# Shaping an antibody against a bacterial DUF2442 protein

Our target is a bacterial DUF2442 domain-containing protein: MDRATPLIRSVATPAHARVSIDASDGNRYEADLSSLSAVYCFPPDAAEWSRVSIDSDGLALVWASGFEVHVDQIIGLATRAEPIASRMVRS

We start from this antibody Fv: VH: EVQLVESGGGLIQPGGSLRLSCVVSGFSIRYVYMSWIRQAPGKGLEWVSVIKLRGTTFYADSVKGRFTISRDSSQNTLYLQMNSLRAEDTAVYYCARNSENGPAWGQGTLVTVSS VL: DIQMTQSPSPLSASVGDRVTITCQASQDIYKQLNWYQQKPGKAPKLLIHDASTLQAGVPSRFSGSGSGTDFTFTISSLQPEDIATYYCQQIFKLPLTFGGGTKVEIK

This is the structural model for those sequences.
């Protein structure tokens, strides 16, 4: 593997089954994760969906229900990637 | 193409041990949930165990303490170590991946526990 | 553990009949229920996830509905190749329990 996997720096849950993450590659990714509803323990409503945390390694999101998703899955399902404001600090 | 191939089944006496393997191709087991499901002859499906993305495991009560699920991501292989086998463990054992496209199943390996 | 009660079992029907199978969960599982088809000697095949979403390549005569505790699987016009045992499975909480199965036969 020659390519470094981006780390998740922050997460927001703007709607059920949707996430917005700021990644270590300088991009913000917005993804609809509803296709993962076939995966075990998928959080069934907005309240359970908001109970998300970033894994200690920054490689995954983990929900209180026990549902997990890897950053590569989030990026692969992302509907957009856009530069985050934090890149403007570097000069 | 996604493929899951189970092996390691056979005939064993009660109290014995077996290790099942499931070699997968077409995806990495590192990024998906992997499960074992079994089906006794002429009976329904019974979920046995799961290993999650970060290595956390969960077991059906009927096998807890006797069976251990594990994986080797470098060999893309899932394992089920079965100890203290009983006659009621006789079944076809399937490995399954669960991901955004739903479960994909192998063709199974038969374990027969008989004296 | 969440108990899944599936009916009828078995079921006999003629080619062209509408076939309905029900599955009842012992507690609210929202829409987190899968339906599988298993033909003799084969592994189960996923037909429907999230109670009502058809898998790619699954014929449109198959459908599912329901939420909460009561779920229905329907074959709108039974074909000879639909002879199989059908299982529901809840995927809401571990352990991921299955219904007892419904064997569908042509009479």
């Amino acid at each position: 593997m020659d390519r470094a996997t981006p780390l998740i720096r922050s997460v927001a849950t703007p709607a059920h089954a949707r996430v917005s993450i700021d990644a270590s590659d300088g991009n913000r990714y917005e993804a609809d994760l509803s296709s993962l509803s076939a995966v075990y323990c998928f959080p069934p409503d907005a309240a359970e969906w908001s109970r998300v945390s970033i894994d200690s390694d920054g490689l995954a999101l983990v929900w209180a229900s026990g549902f997990e998703v890897h950053v590569d899955q989030i990026i692969g399902l992302a509907t957009r990637a856009e530069p985050i404001a934090s890149r403007m600090v570097r000069s | 193409e996604v493929q899951l191939v189970e092996s390691g089944g056979g005939l064993i006496q009660p109290g014995g041990s077996l290790r099942l393997s499931c070699v997968v191709s077409g995806f990495s087991i590192r990024y998906v949930y992997m499960s074992w499901i079994r089906q006794a002859p002429g009976k329904g499906l019974e979920w046995v165990s799961v290993i999650k993305l970060r290595g956390t495991t969960f077991y059906a009560d009927s096998v807890k303490g006797r069976f251990t699920i594990s994986r080797d991501s470098s060999q893309n292989t899932l394992y089920l170590q079965m100890n203290s086998l009983r006659a009621e463990d006789t079944a076809v054992y399937y490995c399954a991946r669960n991901s955004e496209n739903g479960p994909a199943w192998g063709q199974g390996t038969l374990v027969t526990v008989s004296s | 553990d969440i108990q899944m009660t599936q009916s009828p079992s078995p079921l006999s029907a003629s080619v062209g009949d509408r076939v309905t199978i029900t599955c009842q969960a012992s507690q609210d599982i929202y829409k987190q229920l899968n339906w599988y088809q298993q033909k003799p000697g084969k592994a189960p095949k996923l037909l429907i996830h999230d109670a009502s979403t058809l898998q790619a390549g699954v014929p449109s005569r198959f459908s599912g509905s329901g939420s909460g505790t009561d779920f229905t699987f329907t074959i709108s016009s039974l074909q000879p190749e639909d002879i199989a045992t059908y299982y529901c499975q809840q995927i809401f909480k571990l352990p991921l329990t299955f219904g007892g199965g419904t064997k569908v036969e042509i009479k």

Antibody residues carry HC for the heavy chain or LC for the light chain, and unlabelled residues belong to the target. Numbering runs sequentially along each chain, without an antibody scheme. All the structures and outcomes here come from computation, and none is measured.

Let's walk across the site. On one side is a target loop running from S35 to D45. Its Y40 sits between the antibody chains, surrounded by HC Y33, HC V50, HC N98, LC I91 and LC L96, while the light chain also reaches S37, C41, F42 and P44. On the other side, a strand from G66 to H70 meets the first and second heavy-chain binding loops, CDR-H1 and CDR-H2. Here the target is acidic, with E68 on the strand and D55 nearby.

Each round makes one or more swaps in the working design, our best so far, and is judged against it.

## Around V39, H70 and P44

We begin with HC S99I, which comes out behind in the prediction. This CDR-H3 serine only grazes A38 and V39, and isoleucine only grazes V39. The larger, greasier side chain finds nothing new to hold, though such faint contacts don't explain the loss. We keep serine.

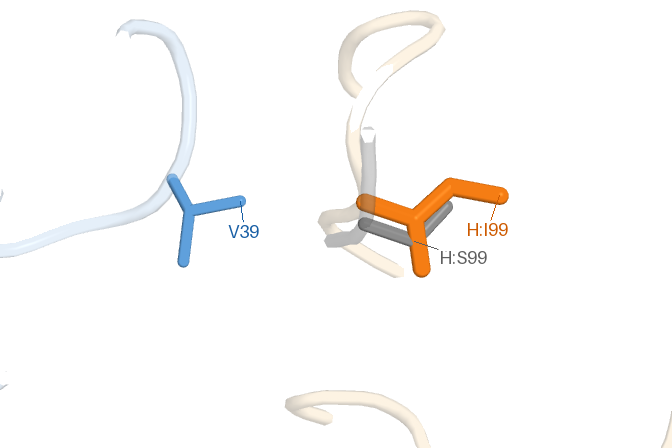
HC S99I beside V39, with the old side chain in gray, the new one in orange and the target in blue. Throughout, dashed lines are the polar contacts of just the one model drawn; some don't hold up in repeat predictions, and the text doesn't count them.

Round two pairs HC Y31F/L53N and is predicted to diminish binding. Phenylalanine rests on H70 as tyrosine does. Asparagine finds a hydrogen bond to Q73, but gives up leucine's packing along E68, V69 and H70, and the backbone bonds from HC 53 and HC R54 to E68 disappear. A looser fit along the strand is a plausible cause, although we can't separate the swaps. Neither stays.

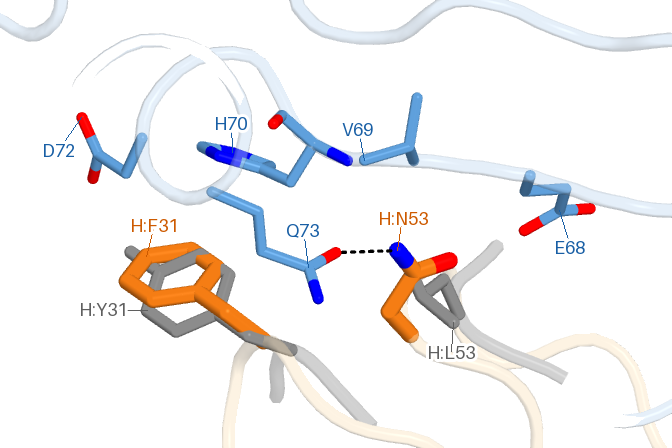
HC Y31F/L53N with E68, V69, H70, D72 and Q73.

Next is LC F92I, a predicted gain. In CDR-L3, the branched aliphatic side chain lies against P44 just as the ring does, so this contact doesn't seem to need an aromatic. Elsewhere, HC N98 adds a hydrogen bond to the Y40 backbone, suggesting that the target loop settles a little differently. LC I92 enters the working design.

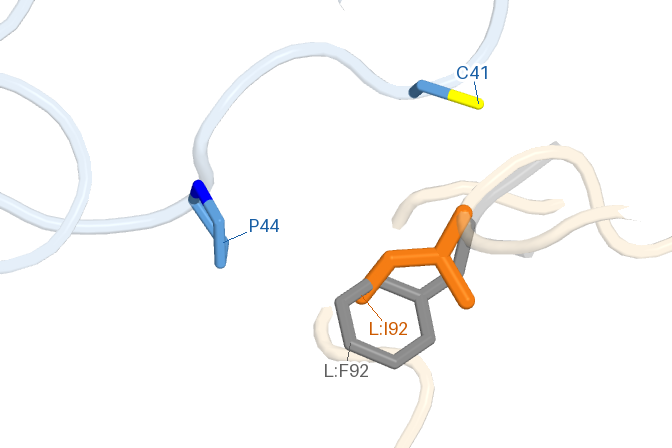
LC F92I beside C41 and P44.

## The Y40 loop and the strand beside it

With HC Y31L/N98S, predicted binding is about unchanged. In the working design, HC Y31 lies against H70, D72 and Q73 and hydrogen-bonds to the latter two; leucine keeps only H70. Serine at HC 98 still touches Y40 but lacks asparagine's bonds to the A38 and Y40 backbone. A new salt bridge from HC R30 to D72 may offset these losses. We leave the working design as it is.

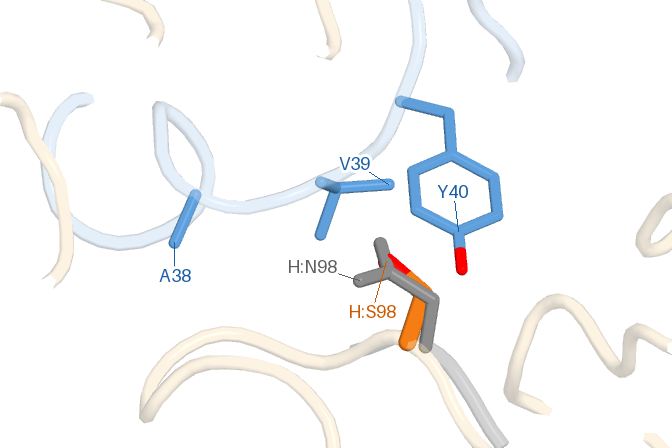
HC N98S with A38, V39 and Y40.

Round five, HC E100T, is expected to give a weaker binder. Glutamate in CDR-H3 leans on L36, and threonine touches S35 as well, while HC N98 loses its bond to the Y40 backbone. That shift or the missing charge could matter, but the contacts leave the cause open. Glutamate stays.

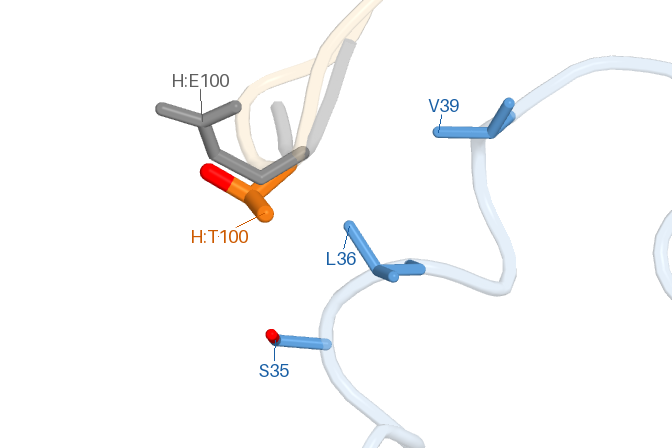
HC E100T near S35, L36 and V39.

Now LC Q32H, which is predicted to impair binding. The CDR-L1 glutamine hydrogen-bonds to the backbone of F42, whereas histidine simply rests against that residue. A flexible amide can probably reach the backbone at an angle that the rigid ring cannot, and we keep glutamine.

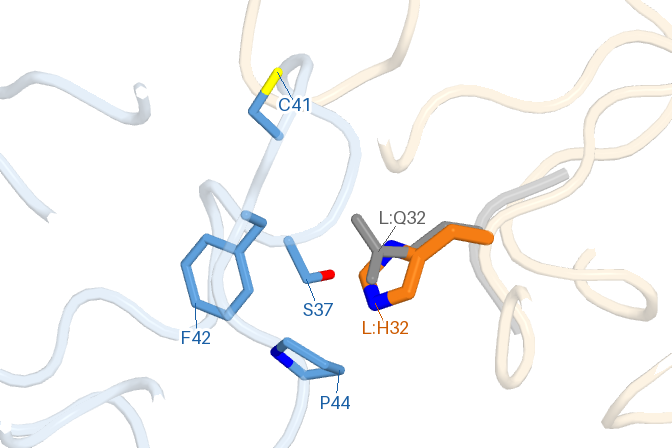
LC Q32H among S37, C41, F42 and P44.

HC R54K/N98F gives us a predicted loss. Lysine keeps the salt bridge to D55 and adds one to D57, but HC 54 no longer lies against E68 or bonds to it through its backbone. Phenylalanine touches Y40 with no polar group to offer the loop's backbone. HC K52 gains a bridge to E68, while the bonds from HC Y31 to D72 and HC Y33 to G66 go. The new charge pairs apparently don't cover the cost, so we drop both swaps.

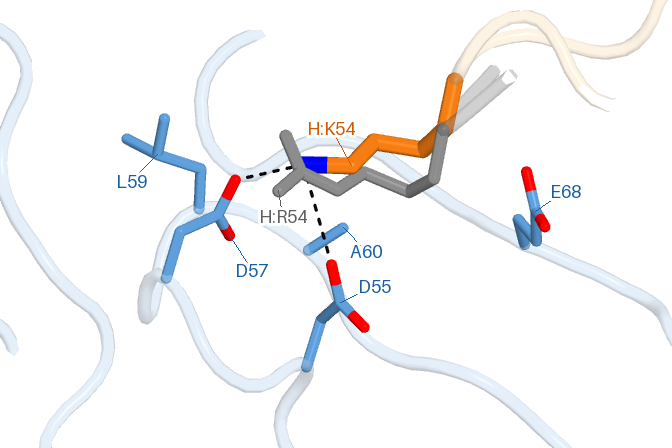
HC R54K with D55, D57, A60 and E68.

In round eight, HC G102P falls behind in the prediction. Glycine brushes A38, and proline has no stable contact at all. HC N101 and LC Q32 gain some packing, but hydrogen bonds to D72, G66 and E68 vanish from the other heavy-chain loops. Proline restricts the backbone, so it may reshape CDR-H3 and shift how the heavy chain sits. We keep glycine.

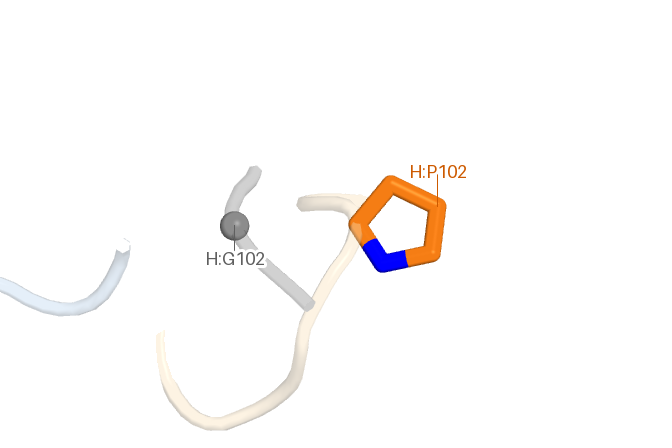
HC G102P, with the old binder laid onto the new pose and no target residue close enough to draw.

Then comes HC M34Y/L53M, predicted to boost binding. Neither residue at HC 34 holds a steady contact with the target, so any effect there is presumably indirect. At HC 53, methionine keeps leucine's contact with V69 and H70 and trades a backbone bond to E68 for packing against it. Its long, flexible side chain may follow the strand well, though we can't credit it alone. LC Y30 also reaches D45, while HC V50 leaves Y40 and HC Y33 loses its bond to G66. We carry both swaps forward.

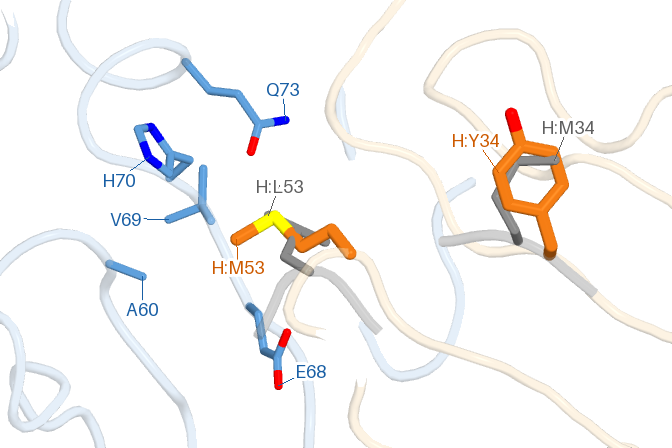
HC M34Y/L53M with A60, E68, V69, H70 and Q73.

## From S37 to Y40

Round ten, LC D50L/K93A, is predicted to diminish binding. Aspartate in CDR-L2 hydrogen-bonds to S37; leucine covers S37 and A38 but cannot make that bond. LC 93 hardly meets C41 as either lysine or alanine. Among several shifts elsewhere, HC N98 loses its bond to A38 and HC R54 its bridge to D57, while HC Y33 regains G66. S37 may prefer a polar partner, and we take neither swap.

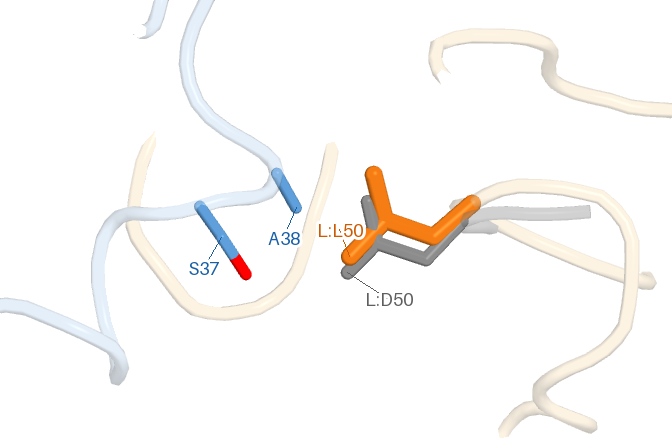
LC D50L beside S37 and A38.

HC N98T, on its own, comes out behind in the prediction. Threonine sits against V39 and Y40 and hydrogen-bonds to Y40, and HC S35 and HC V50 also engage that tyrosine. What goes is asparagine's bonding to the A38 and Y40 backbone, along with the LC Y30 contact on D45. The amide seems the better match for this loop, although the serine round suggests that its loss can be absorbed in another setting. Asparagine stays.

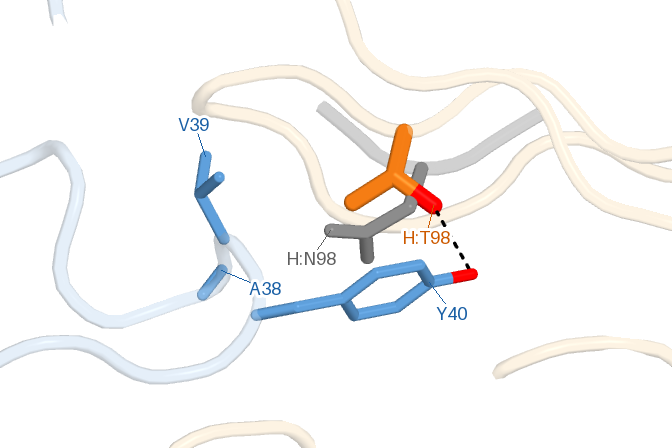
HC N98T against A38, V39 and Y40.

## Between E68 and Y40

The triple swap HC K52W/R54Y/G102M is expected to make a weaker binder. Tryptophan spreads over G66, F67 and E68 in place of lysine's bond to the G66 backbone. Tyrosine touches only A60, giving up arginine's bridges to D55 and D57 and its contact with E68. Methionine at HC 102 finds no lasting partner, and HC M53 slips off E68. Removing the arginine from this acidic patch is a likely contributor, and we discard the set.

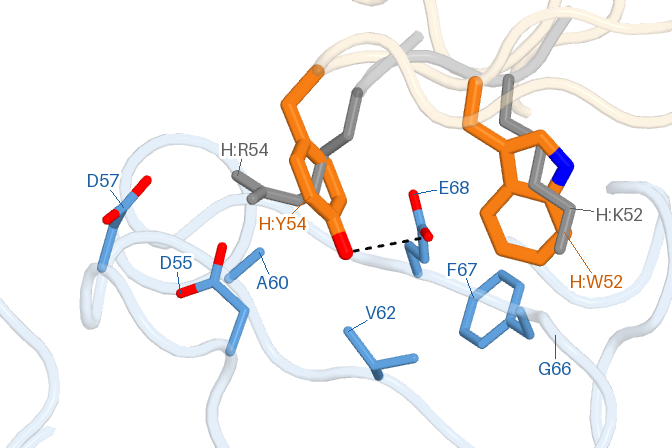
HC K52W/R54Y with D55, D57, A60, G66, F67 and E68.

Round thirteen combines HC Y33F with LC L94G, and the predicted loss is large. Phenylalanine keeps the packing on V39 and Y40 and adds F67, but without the hydroxyl, the bond to the E68 backbone is gone. Glycine removes the leucine side chain that covers C41 and can make CDR-L3 more flexible. Either change could be costly, and we can't apportion the damage. Both are left out.

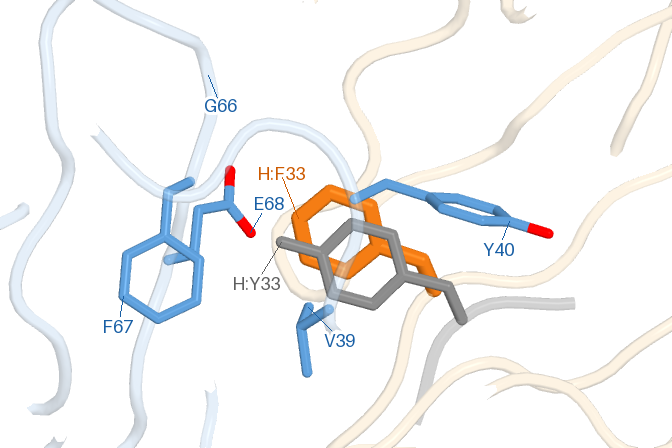
HC Y33F among V39, Y40, G66, F67 and E68.

HC Y33K/S99F with LC L96Y lands far behind in the prediction. The model cannot place this antibody on the target reliably, so we have no new contacts to read. We do know that HC Y33 and LC L96 both flank Y40 in the working design, while HC S99 is peripheral. Adding a charge and a bulkier ring around Y40 may spoil its pocket. The working design stands.

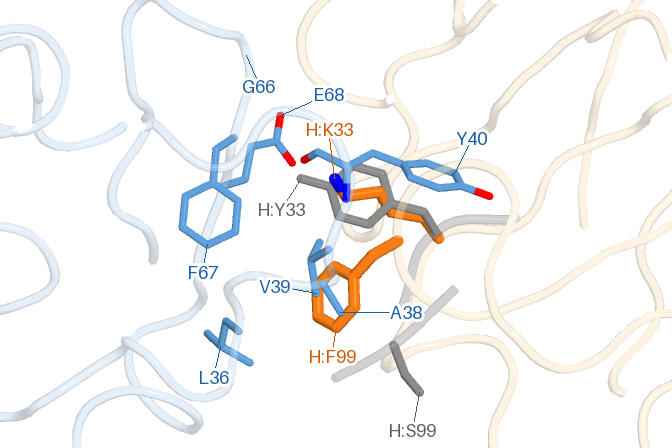
HC Y33K/S99F laid onto the earlier design's pose, near A38, V39, Y40 and E68.

Next, HC K52L/S99D/P103A is predicted to improve binding. Leucine replaces lysine's bond to the G66 backbone with packing there, and stays against E68. Around it, HC Y33 bonds to the G66 backbone, the HC M53 backbone bonds to E68, and HC R54 reaches V62 while letting go of D57. The CDR-H3 positions remain marginal, with HC 99 skimming A38 and V39 and HC 103 skimming Y40. A closer fit along the strand is a reasonable reading, but no swap is isolated. All three join the working design.

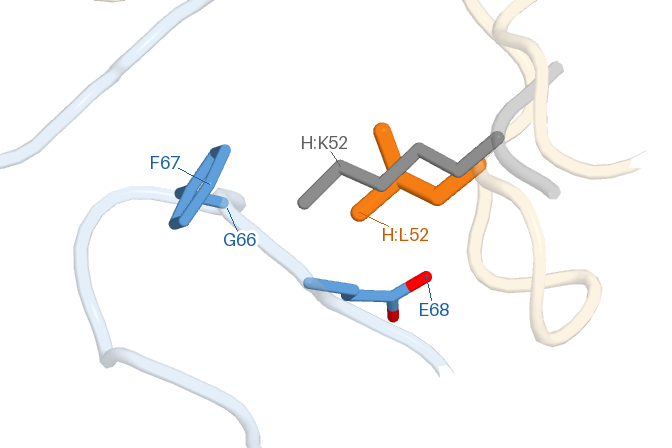
HC K52L beside G66, F67 and E68.

## Where both chains meet the target

Round sixteen puts HC N98Y with LC D50L/L96V and is predicted to impair binding. Tyrosine still touches V39 and Y40, leucine S37, and valine Y40. However, the hydrogen bonds from HC 98 to the loop backbone and from LC 50 to S37 are lost, as is the one from LC Y30 to D45. HC S35 and HC W47 close in on Y40, which apparently doesn't replace those polar contacts. We keep none of the swaps.

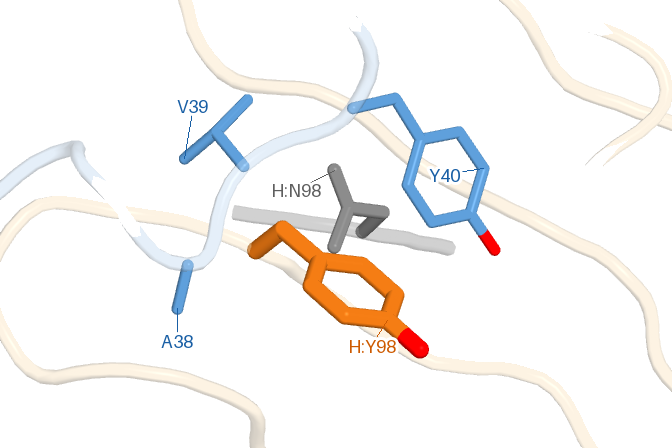
HC N98Y with A38, V39 and Y40.

From HC L52T/N98V with LC I91F, we get an expected weaker binder. Threonine hydrogen-bonds to E68 but leaves G66, and the HC M53 backbone loses its own bond to E68. Valine retains only packing on Y40. Phenylalanine preserves isoleucine's contacts, including the backbone bond with C41, and adds V39. The losses along the loop and strand may outweigh the additions, and we set the variant aside.

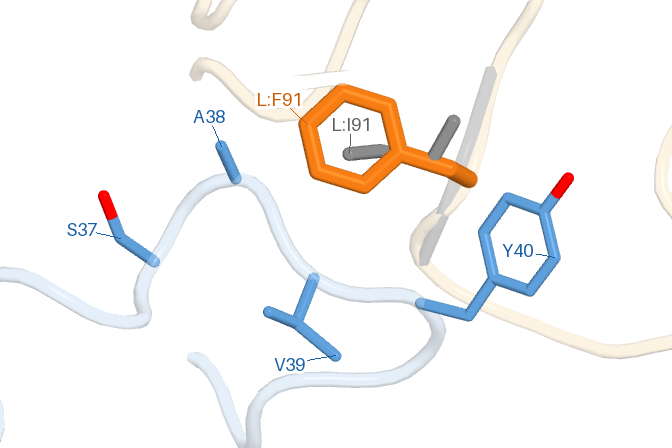
LC I91F near S37, A38, V39 and Y40.

HC R54P/D99G with LC D50E is predicted to diminish binding sharply. Proline only rests on E68. Having neither a charge nor a backbone NH, it loses arginine's bridges to D55 and E68 and the backbone bond to E68. HC Y33, HC L52 and HC M53 lose strand contacts too, despite new bonds from HC T56 to E68 and HC E100 to S35. Glycine remains peripheral, and glutamate keeps the bond to S37. That makes proline the main suspect, though it isn't tested alone, and we pass on all three.

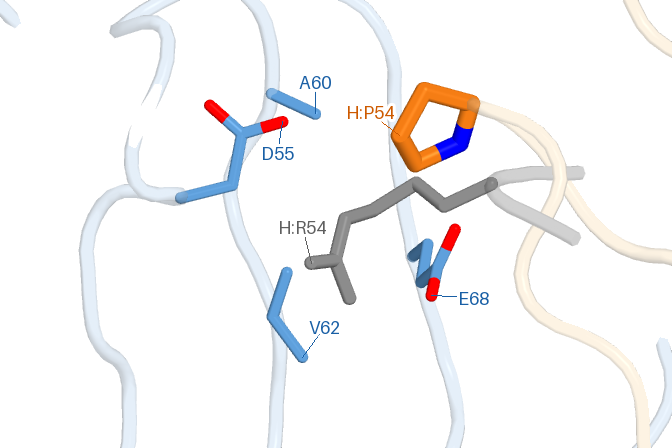
HC R54P with D55, A60, V62 and E68.

## The whole interface

Our best design is the one from round fifteen. It carries HC M34Y/K52L/L53M/S99D/P103A and LC F92I, its interface is modelled with confidence, and it comes out far ahead of the start in the prediction.

Here is its sequence: VH: EVQLVESGGGLIQPGGSLRLSCVVSGFSIRYVYYSWIRQAPGKGLEWVSVILMRGTTFYADSVKGRFTISRDSSQNTLYLQMNSLRAEDTAVYYCARNDENGAAWGQGTLVTVSS VL: DIQMTQSPSPLSASVGDRVTITCQASQDIYKQLNWYQQKPGKAPKLLIHDASTLQAGVPSRFSGSGSGTDFTFTISSLQPEDIATYYCQQIIKLPLTFGGGTKVEIK

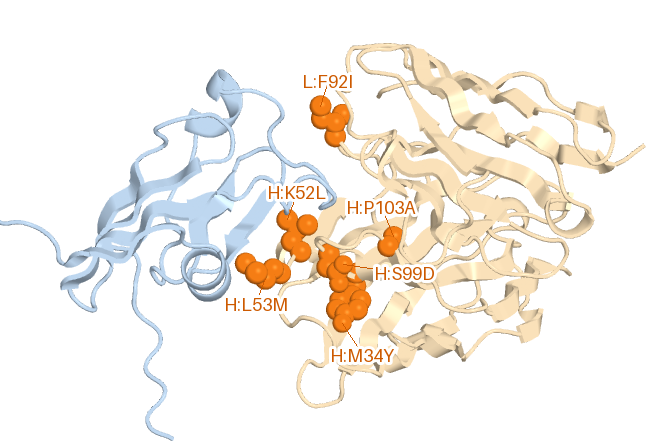
The final complex, with the target in pale blue, the antibody in pale orange and the side chains that differ from the start as orange spheres.

So what does this target want? Around Y40, the predictions favor a pocket formed by HC Y33, LC I91 and LC L96, with aliphatic side chains at LC 94 over C41 and LC 92 over P44. They also favor well-placed polar groups: the HC Y33 hydroxyl for the strand backbone, amides at HC 98 and LC 32 for the loop backbone, and aspartate at LC 50 for S37. At the edges, the favored design keeps HC E100 by L36 and HC Y31 by H70 and D72.

Along the strand, the predictions favor leucine at HC 52 and methionine at HC 53, followed by arginine at HC 54 to pair with D55 and E68. Many of these preferences come from combined swaps, so they are best read as a set.

They argue against proline at HC 102 and probably HC 54, against disturbing HC Y33 together with the CDR-L3 leucines, and against trading the polar groups at HC 98, LC 32 and LC 50 for packing alone.